# Antibody Fv variants against an Enterococcus DUF961 protein

The target is a DUF961 domain-containing protein from Enterococcus.

Target sequence: MDYLKLKPKETFGTLSFVGKPIKGAEYMQGSGQDRKHVGNYVRMLSSRQAETLEFIVDPRINLSEFKFGDVVTIEDVKAEPMVEATRNGAIKGWRLFVQSIKKGNA

Starting Fv, with heavy (HC) and light (LC) chains each numbered sequentially: VH: QVQLVQSGAEVKKPGASVKVSCKASGYNITKYFTNWMRQAPGQGLEWMGWIYPPIGFIKYADKFQGRVTFTLDTSISTAYMELSRLRSDDTAVYYCARIDSATAALDYWGQGTLVTVSS VL: DVVMTQSPLSLPVTLGQPASISCRSSQSFDSDDGEVYLHWYLQKPGQSPQLLIYKISNRFSGVPDRFSGSGSGTDFTLKISRVEAEDVGVYYCMQINELPYTFGQGTKLEIK

Here is the predicted structure of the unmutated complex.
């Protein structure tokens, strides 16, 4: 699946950490024995999008260092379209993959 | 010593607006969520929304969208809540409170402001 | 919206006896290594609410150790091991896991 590469500040503005989704925090790809842990979901408030968004971060990133409300910066954002199987590829949303997330200055 | 001090009680007629102030001391208001809640007489607490300066973002609960406005005057460390087109069922005590990042909870509250809406 | 349902709504207790208040959420807050933002507040007569317990089980500064919180999933409990006269008031649970933030309807604790 091809990705759109997004410019973080221009797309999302300023981001704040607001937790992890309690259910389904792990993002998995594949099935059966090929199923693998590709990332973890994290919720961010986006000033430019005016909403809470879910991002998928590298599972090696230690999210326990983040506190509610921390201003963060992200890098290398890729958007994967989520498509409806019954609508000939109609886009119903986006998966947002992030290579790095760091605490920022507010 | 963190403190939130709100403006005094108000009596309003239906259709009017009210603006409640919430002055913060002992912390930098630009670094925290300021939340607004209300409590009708004899009733429970209801969240109205928040303003979060670090990302320049305001969230209103859907029930109040279009009638409520949150603002800040950082020069005097004061948050404001303005509710327009008042109805009798807007009679309530209105509270401001902050969210602390360590607890992720409303740790300090203002003393409350009674707004009475009657003809 | 996440609905928080408290039980009982009225709780008469004999001074010195234990008390227990239940809070049930309409959505599960299960997490293996995440934090659950479920808090308890006390509103004493004529006062604004005050934080008692944050993140299920952590006592806020100055809160006596007779207060404890527990729970997981959809079921959360506030316990008072020995009720004192100063504990009279209305207890609220609150969640900030999902917007909009929601409170339980309150439990009025009284000395009988």
């Amino acid at each position: 699946m091809d990705y759109l590469k997004l410019k973080p500040k221009e797309t999302f503005g300023t981001l704040s950490f607001v937790g992890k989704p309690i259910k389904g925090a792990e993002y998995m790809q594949g099935s059966g024995q090929d199923r693998k842990h590709v990332g973890n979901y994290v919720r961010m408030l986006s000033s430019r999008q005016a909403e809470t968004l879910e991002f998928i971060v590298d599972p090696r990133i230690n999210l326990s260092e983040f506190k509610f409300g921390d201003v963060v910066t992200i890098e290398d954002v890729k958007a994967e379209p989520m498509v409806e199987a019954t609508r000939n590829g109609a886009i119903k949303g986006w998966r947002l993959f992030v290579q790095s997330i760091k605490k920022g200055n507010a | 010593q963190v403190q939130l001090v709100q403006s005094g009680a108000e009596v309003k007629k239906p259709g009017a607006s009210v603006k409640v102030s919430c002055k913060a001391s002992g912390y930098n208001i630009t670094k925290y969520f300021t939340n607004w809640m209300r409590q009708a007489p004899g009733q429970g607490l209801e969240w109205m929304g928040w303003i979060y300066p670090p990302i320049g973002f305001i969230k209103y609960a859907d029930k109040f969208q279009g009638r409520v406005t949150f603002t800040l005057d950082t020069s005097i460390s004061t948050a404001y809540m303005e509710l327009s087109r008042l109805r009798s069922d807007d009679t309530a005590v209105y509270y401001c409170a902050r969210i602390d990042s360590a607890t992720a909870a409303l740790d300090y509250w203002g003393q409350g402001t009674l707004v009475t809406v009657s003809s | 919206d996440v609905v928080m349902t408290q039980s009982p709504l009225s709780l008469p207790v004999t001074l010195g006896q234990p008390a227990s208040i239940s809070c049930r959420s309409s959505q599960s807050f299960d997490s293996d290594d995440g934090e659950v933002y479920l808090h308890w507040y006390l509103q004493k007569p004529g006062q604004s609410p005050q934080l008692l317990i944050y993140k299920i089980s952590n006592r806020f500064s100055g809160v006596p150790d007779r207060f404890s919180g527990s729970g997981s999933g959809t079921d959360f409990t506030l316990k008072i091991s020995r009720v004192e006269a100063e504990d009279v008031g209305v207890y609220y649970c609150m969640q900030i896991n999902e917007l909009p933030y929601t409170f339980g309807q309150g439990t009025k604790l009284e000395i009988k």

Nothing here is measured in a lab: the structures are computed, and each effect is judged from the predicted interface.

## 1. HC A104Y

HC A104Y is a poorer predicted binder than the starting design, which stays the running best. The alanine, in CDR-H3, rests against target F68, as do HC F33, HC I99, LC Y37 and LC I96. The tyrosine variant cannot be placed reliably on the target, possibly because this cluster has no room for another ring.

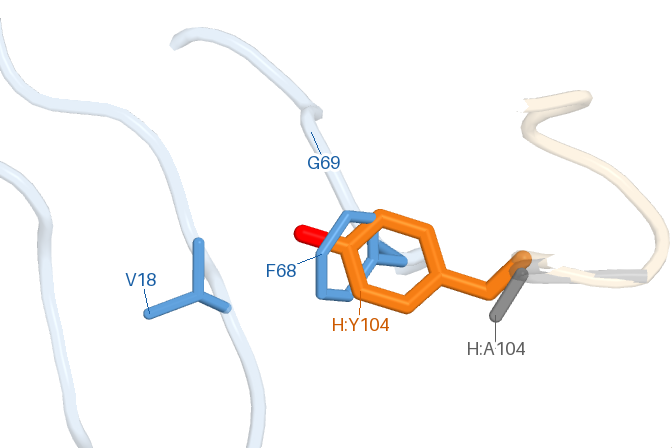
HC A104Y laid onto the earlier pose, with the old side chain in gray, the new one in orange, and target V18, F68 and G69 in blue. Throughout, dashed lines are the polar contacts of just the one model drawn; the discussion ignores those that don't recur across predictions.

## 2. HC K31W / LC D30L

With HC K31W / LC D30L, predicted binding is weaker. HC K31 in CDR-H1 only grazes target A106, and LC D30 in CDR-L1 brushes target I22 and K23. Both mutations replace a peripheral charge with a hydrophobic group, but the modelled complex is too uncertain to explain the loss, and neither can be blamed alone.

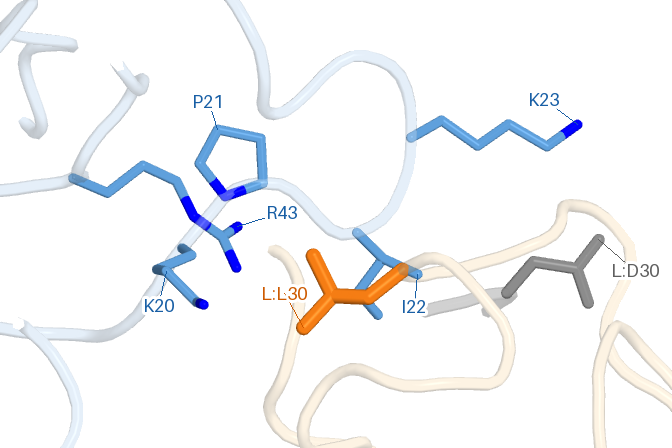
LC D30L laid onto the earlier pose, near target K20, I22, K23 and R43.

## 3. HC F57W

HC F57W is predicted to diminish binding. The phenylalanine, in CDR-H2, lies against target A50. Tryptophan keeps the aromatic character but adds bulk that may not fit, although its contacts cannot be read from the uncertain structure.

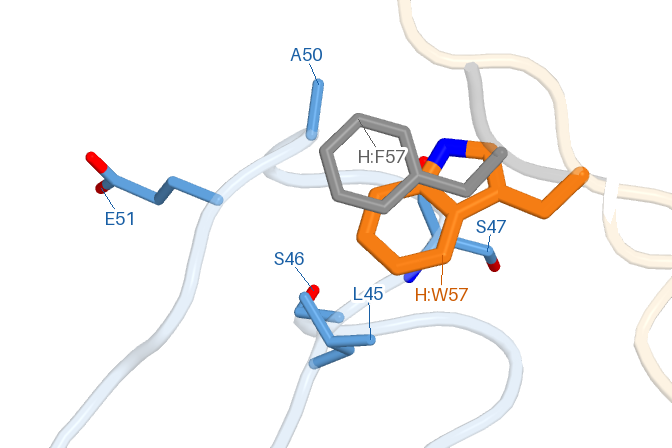
HC F57W with target L45, S47 and A50.

## 4. HC F57S

Predicted binding is about the same with HC F57S, and the running best keeps its phenylalanine. Serine gives up the packing against target A50 and only just reaches target L45, while HC I55 gains contact with target S47. The ring therefore seems dispensable, perhaps because the neighbouring contact offsets its loss.

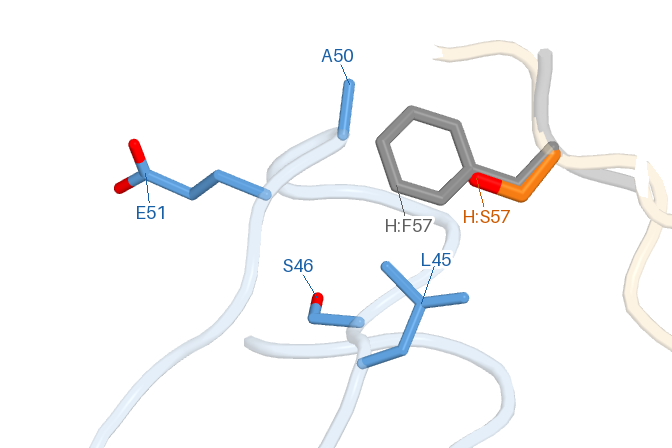
HC F57S with target L45, S46, A50 and E51.

## 5. HC S101W

The HC S101W variant is predicted to bind more weakly. This CDR-H3 serine makes only glancing contact with target K67 and F68, and the tryptophan variant has no dependable pose. A light contact need not mean that there is space for a large side chain.

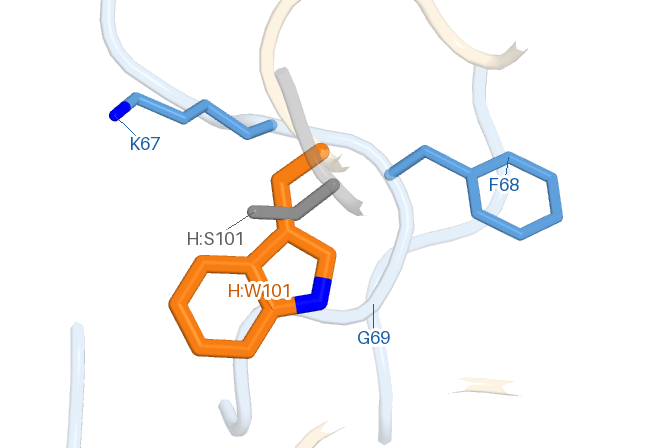
HC S101W beside target K67, F68 and G69.

## 6. HC I55Y / LC F29S

Together, HC I55Y / LC F29S give a poorer predicted binder. HC I55 in CDR-H2 nestles against target T14, S16 and L45, while LC F29 in CDR-L1 covers target I22. The variant's placement is uncertain. Crowding by the tyrosine and loss of the LC ring are both plausible causes, and this pair does not separate them.

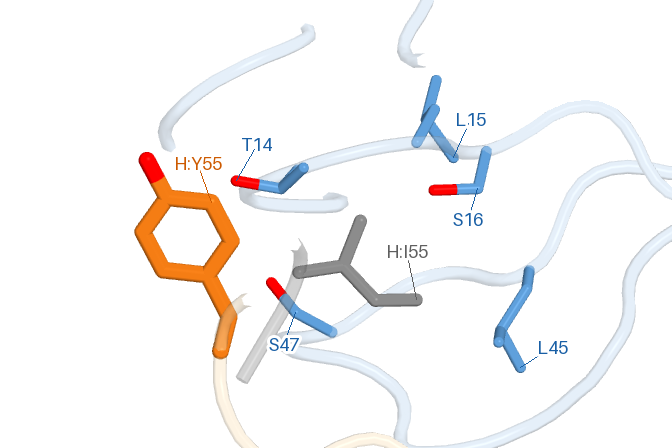
HC I55Y with target T14, S16, L45 and S47.

## 7. LC L99Y

Predicted binding is weaker with LC L99Y. The leucine, in CDR-L3, sits just within reach of target T52. Tyrosine is longer and more rigid and may fit badly, but there are no trustworthy new contacts to confirm that.

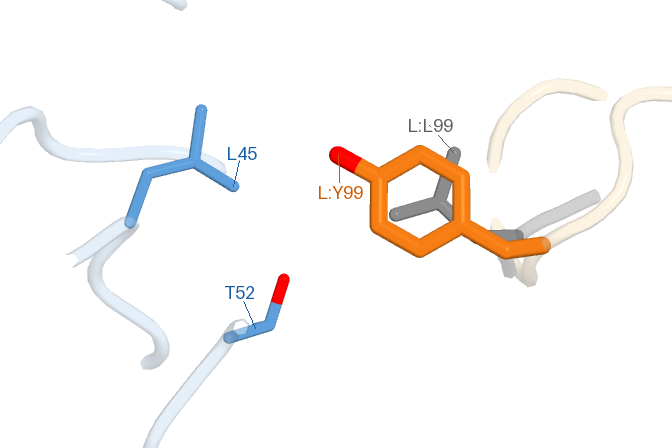
LC L99Y laid onto the earlier pose, with target L45 and T52.

## 8. LC E98Y

LC E98Y leaves predicted binding essentially unchanged and is not kept. The CDR-L3 glutamate forms a salt bridge with target R43, whereas tyrosine only skims target I22 and R43. Meanwhile, LC D30 gains a backbone-to-backbone hydrogen bond with target K23. Either the salt bridge contributes little or the new bond makes up for it.

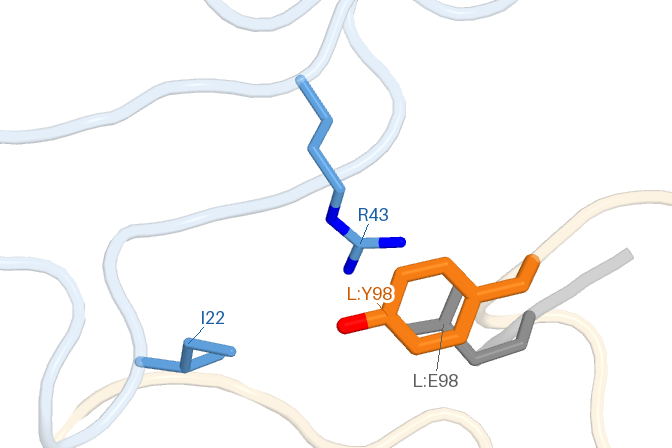
LC E98Y with target I22 and R43.

## 9. HC F57L

HC F57L is predicted to bind more tightly and becomes the running best. Leucine keeps the contact with target A50 and also packs against target L45. Elsewhere, HC K59 gains a hydrogen bond to the backbone of target A50, and LC D32 comes close to the like charge of target E26.

A branched aliphatic side chain appears to match this hydrophobic patch better than a flat ring does. That would fit the other results here, with tryptophan too bulky and serine tolerated but too small to add packing.

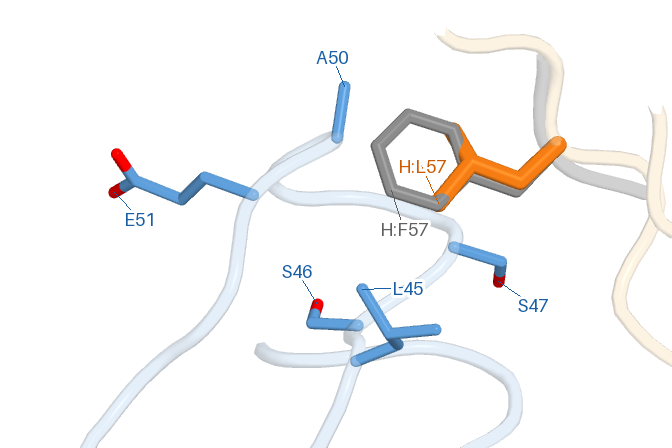
HC F57L with target L45, S47 and A50.

## 10. LC F29Y / LC D32N

Adding LC F29Y / LC D32N is predicted to boost binding, and both CDR-L1 mutations join HC F57L in the running best. Tyrosine lies against target I22 as phenylalanine does. LC D32 touches target A25 and sits near the negative target E26, whereas the neutral asparagine makes no lasting contact. The backbone of LC N97 also picks up a hydrogen bond to target R43. Relief of charge repulsion is a reasonable explanation, but neither mutation is tested alone.

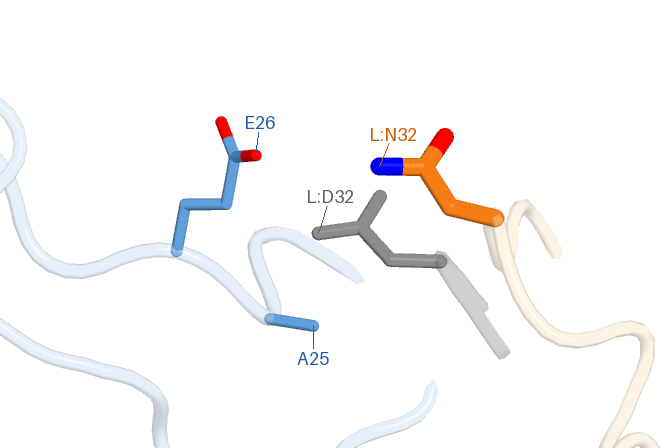
LC D32N with target A25 and E26.

## 11. LC E98D

With LC E98D, predicted binding stays about level, so glutamate is retained. The shorter aspartate still forms the salt bridge with target R43. Since tyrosine is also tolerated, this position seems to ask little of its side chain.

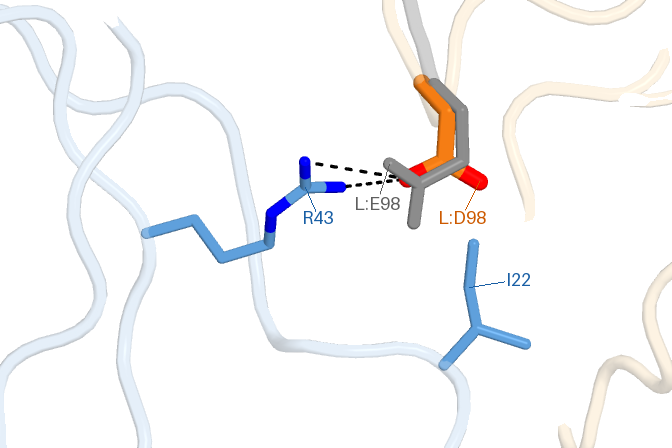
LC E98D with target I22 and R43.

## 12. HC I55Q

HC I55Q is a poorer predicted binder than the running best. Isoleucine packs against target T14, S16 and L45. Glutamine hydrogen-bonds to the backbones of target T14 and L45 and the side chains of T14 and S16, and it leans on L45 and S47. HC S101 also gains hydrogen bonding to the backbone of target F68. However, HC Y52 shifts its packing from target G69 to L45, and LC N97 loses its packing against target I22.

Polar groups must shed water to be buried, so the new hydrogen bonds may not repay the loss of a snug hydrophobic fit.

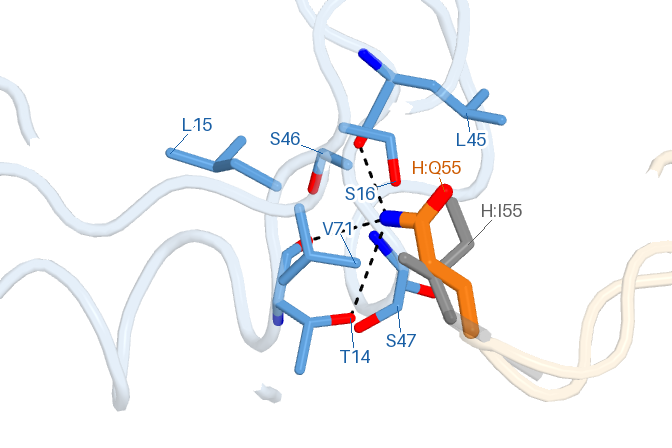
HC I55Q with target T14, S16, L45 and S47.

## 13. HC I55W

Predicted binding is far weaker with HC I55W. Isoleucine's fit against target T14, S16 and L45 gives way to a complex that cannot be modelled with confidence. Taken with the glutamine result, this suggests that the site needs a compact side chain as well as a nonpolar one.

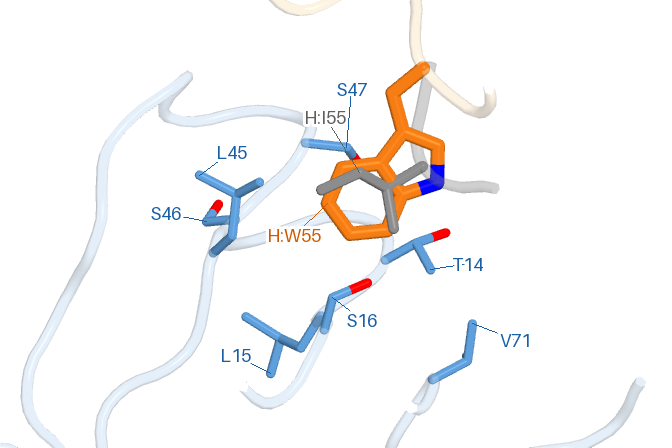
HC I55W with target T14, S16, L45 and V71.

## 14. HC A104Y

Made on the current running best, HC A104Y is predicted to bind much more weakly. Alanine again sits against target F68, and tyrosine again leaves the pose unresolved. The mutations accepted elsewhere apparently open no extra room here.

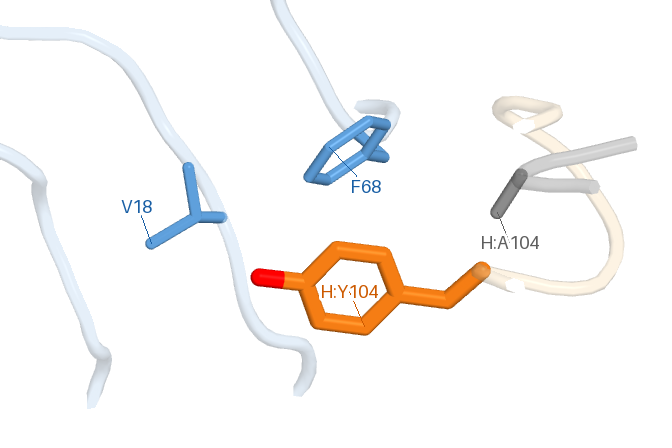
HC A104Y with target V18 and F68.

## 15. LC E35F

LC E35F is a far better predicted binder and becomes the running best. The CDR-L1 glutamate has no stable contact with the target, while phenylalanine settles against target F17, K20 and L63. An aromatic ring, a lysine's aliphatic stem and a leucine offer a largely nonpolar surface, and covering it probably drives the gain.

HC F33 also gains contact with target G69, and LC D30 packs against target K23 and hydrogen-bonds to the backbone of target G24. Target R43 loses its hydrogen bond to LC N97 and its salt bridge with LC E98, so neither appears essential.

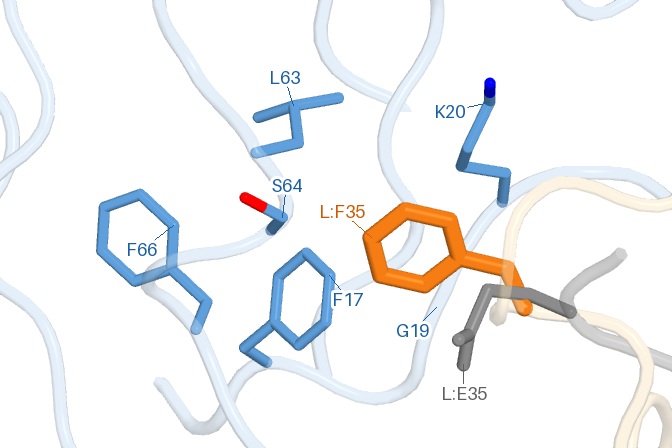
LC E35F with target F17, K20, L63 and F66.

## 16. LC F35R

LC F35R is predicted to diminish binding sharply, so phenylalanine stays. Arginine still touches target F17 and hydrogen-bonds to the backbones of target L63, S64 and F66. However, it loses the packing against target K20 and L63 and puts a positive charge beside that lysine. LC D33 gains packing against target K20 and the LC E98 salt bridge returns, while LC D30 loses its contacts with target K23 and G24. With both glutamate and arginine faring much worse than phenylalanine, this patch seems to prefer an uncharged, hydrophobic partner.

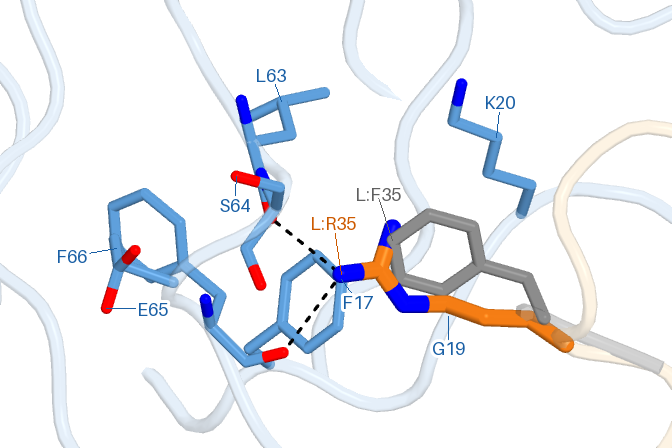
LC F35R with target F17, K20, L63, S64 and F66.

## Final design

The best design overall carries HC F57L / LC F29Y / LC D32N / LC E35F. It is predicted to bind far more tightly than the start, and its interface is modelled with confidence.

Final sequence: VH: QVQLVQSGAEVKKPGASVKVSCKASGYNITKYFTNWMRQAPGQGLEWMGWIYPPIGLIKYADKFQGRVTFTLDTSISTAYMELSRLRSDDTAVYYCARIDSATAALDYWGQGTLVTVSS VL: DVVMTQSPLSLPVTLGQPASISCRSSQSYDSNDGFVYLHWYLQKPGQSPQLLIYKISNRFSGVPDRFSGSGSGTDFTLKISRVEAEDVGVYYCMQINELPYTFGQGTKLEIK

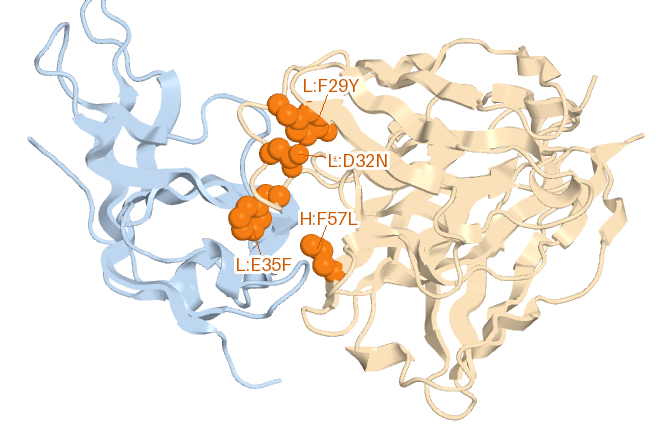
The final complex, with the target in pale blue, the binder in pale orange and the side chains that differ from the start as orange spheres.

## What this target wants from a binder

The predictions favor closely fitted hydrophobic contacts. Target F68 is surrounded by HC F33, HC I99, HC A104, LC Y37 and LC I96, and the small alanine at HC 104 is preferred to tyrosine. Target L45 meets HC F33, HC W50, HC I55 and HC L57, with medium-sized aliphatic side chains doing best at HC 55 and HC 57. Nearby, HC Y52 hydrogen-bonds to the backbone of target G69.

In CDR-L1, the largest predicted gain comes from phenylalanine at LC 35, against target F17, K20 and L63. The favored design also has tyrosine at LC 29 against target I22 and a neutral residue at LC 32, though these are supported only as a pair. LC D30 hydrogen-bonds to the target backbone, and LC D33 pairs with target K20. LC 98 is permissive, and its salt bridge to target R43 looks optional.

The predictions disfavor tryptophan at HC 55, HC 57 or HC 101, tyrosine at HC 104 or LC 99, and a charge at LC 35. At both HC 55 and LC 35, they favor hydrophobic packing over a polar replacement that makes more hydrogen bonds.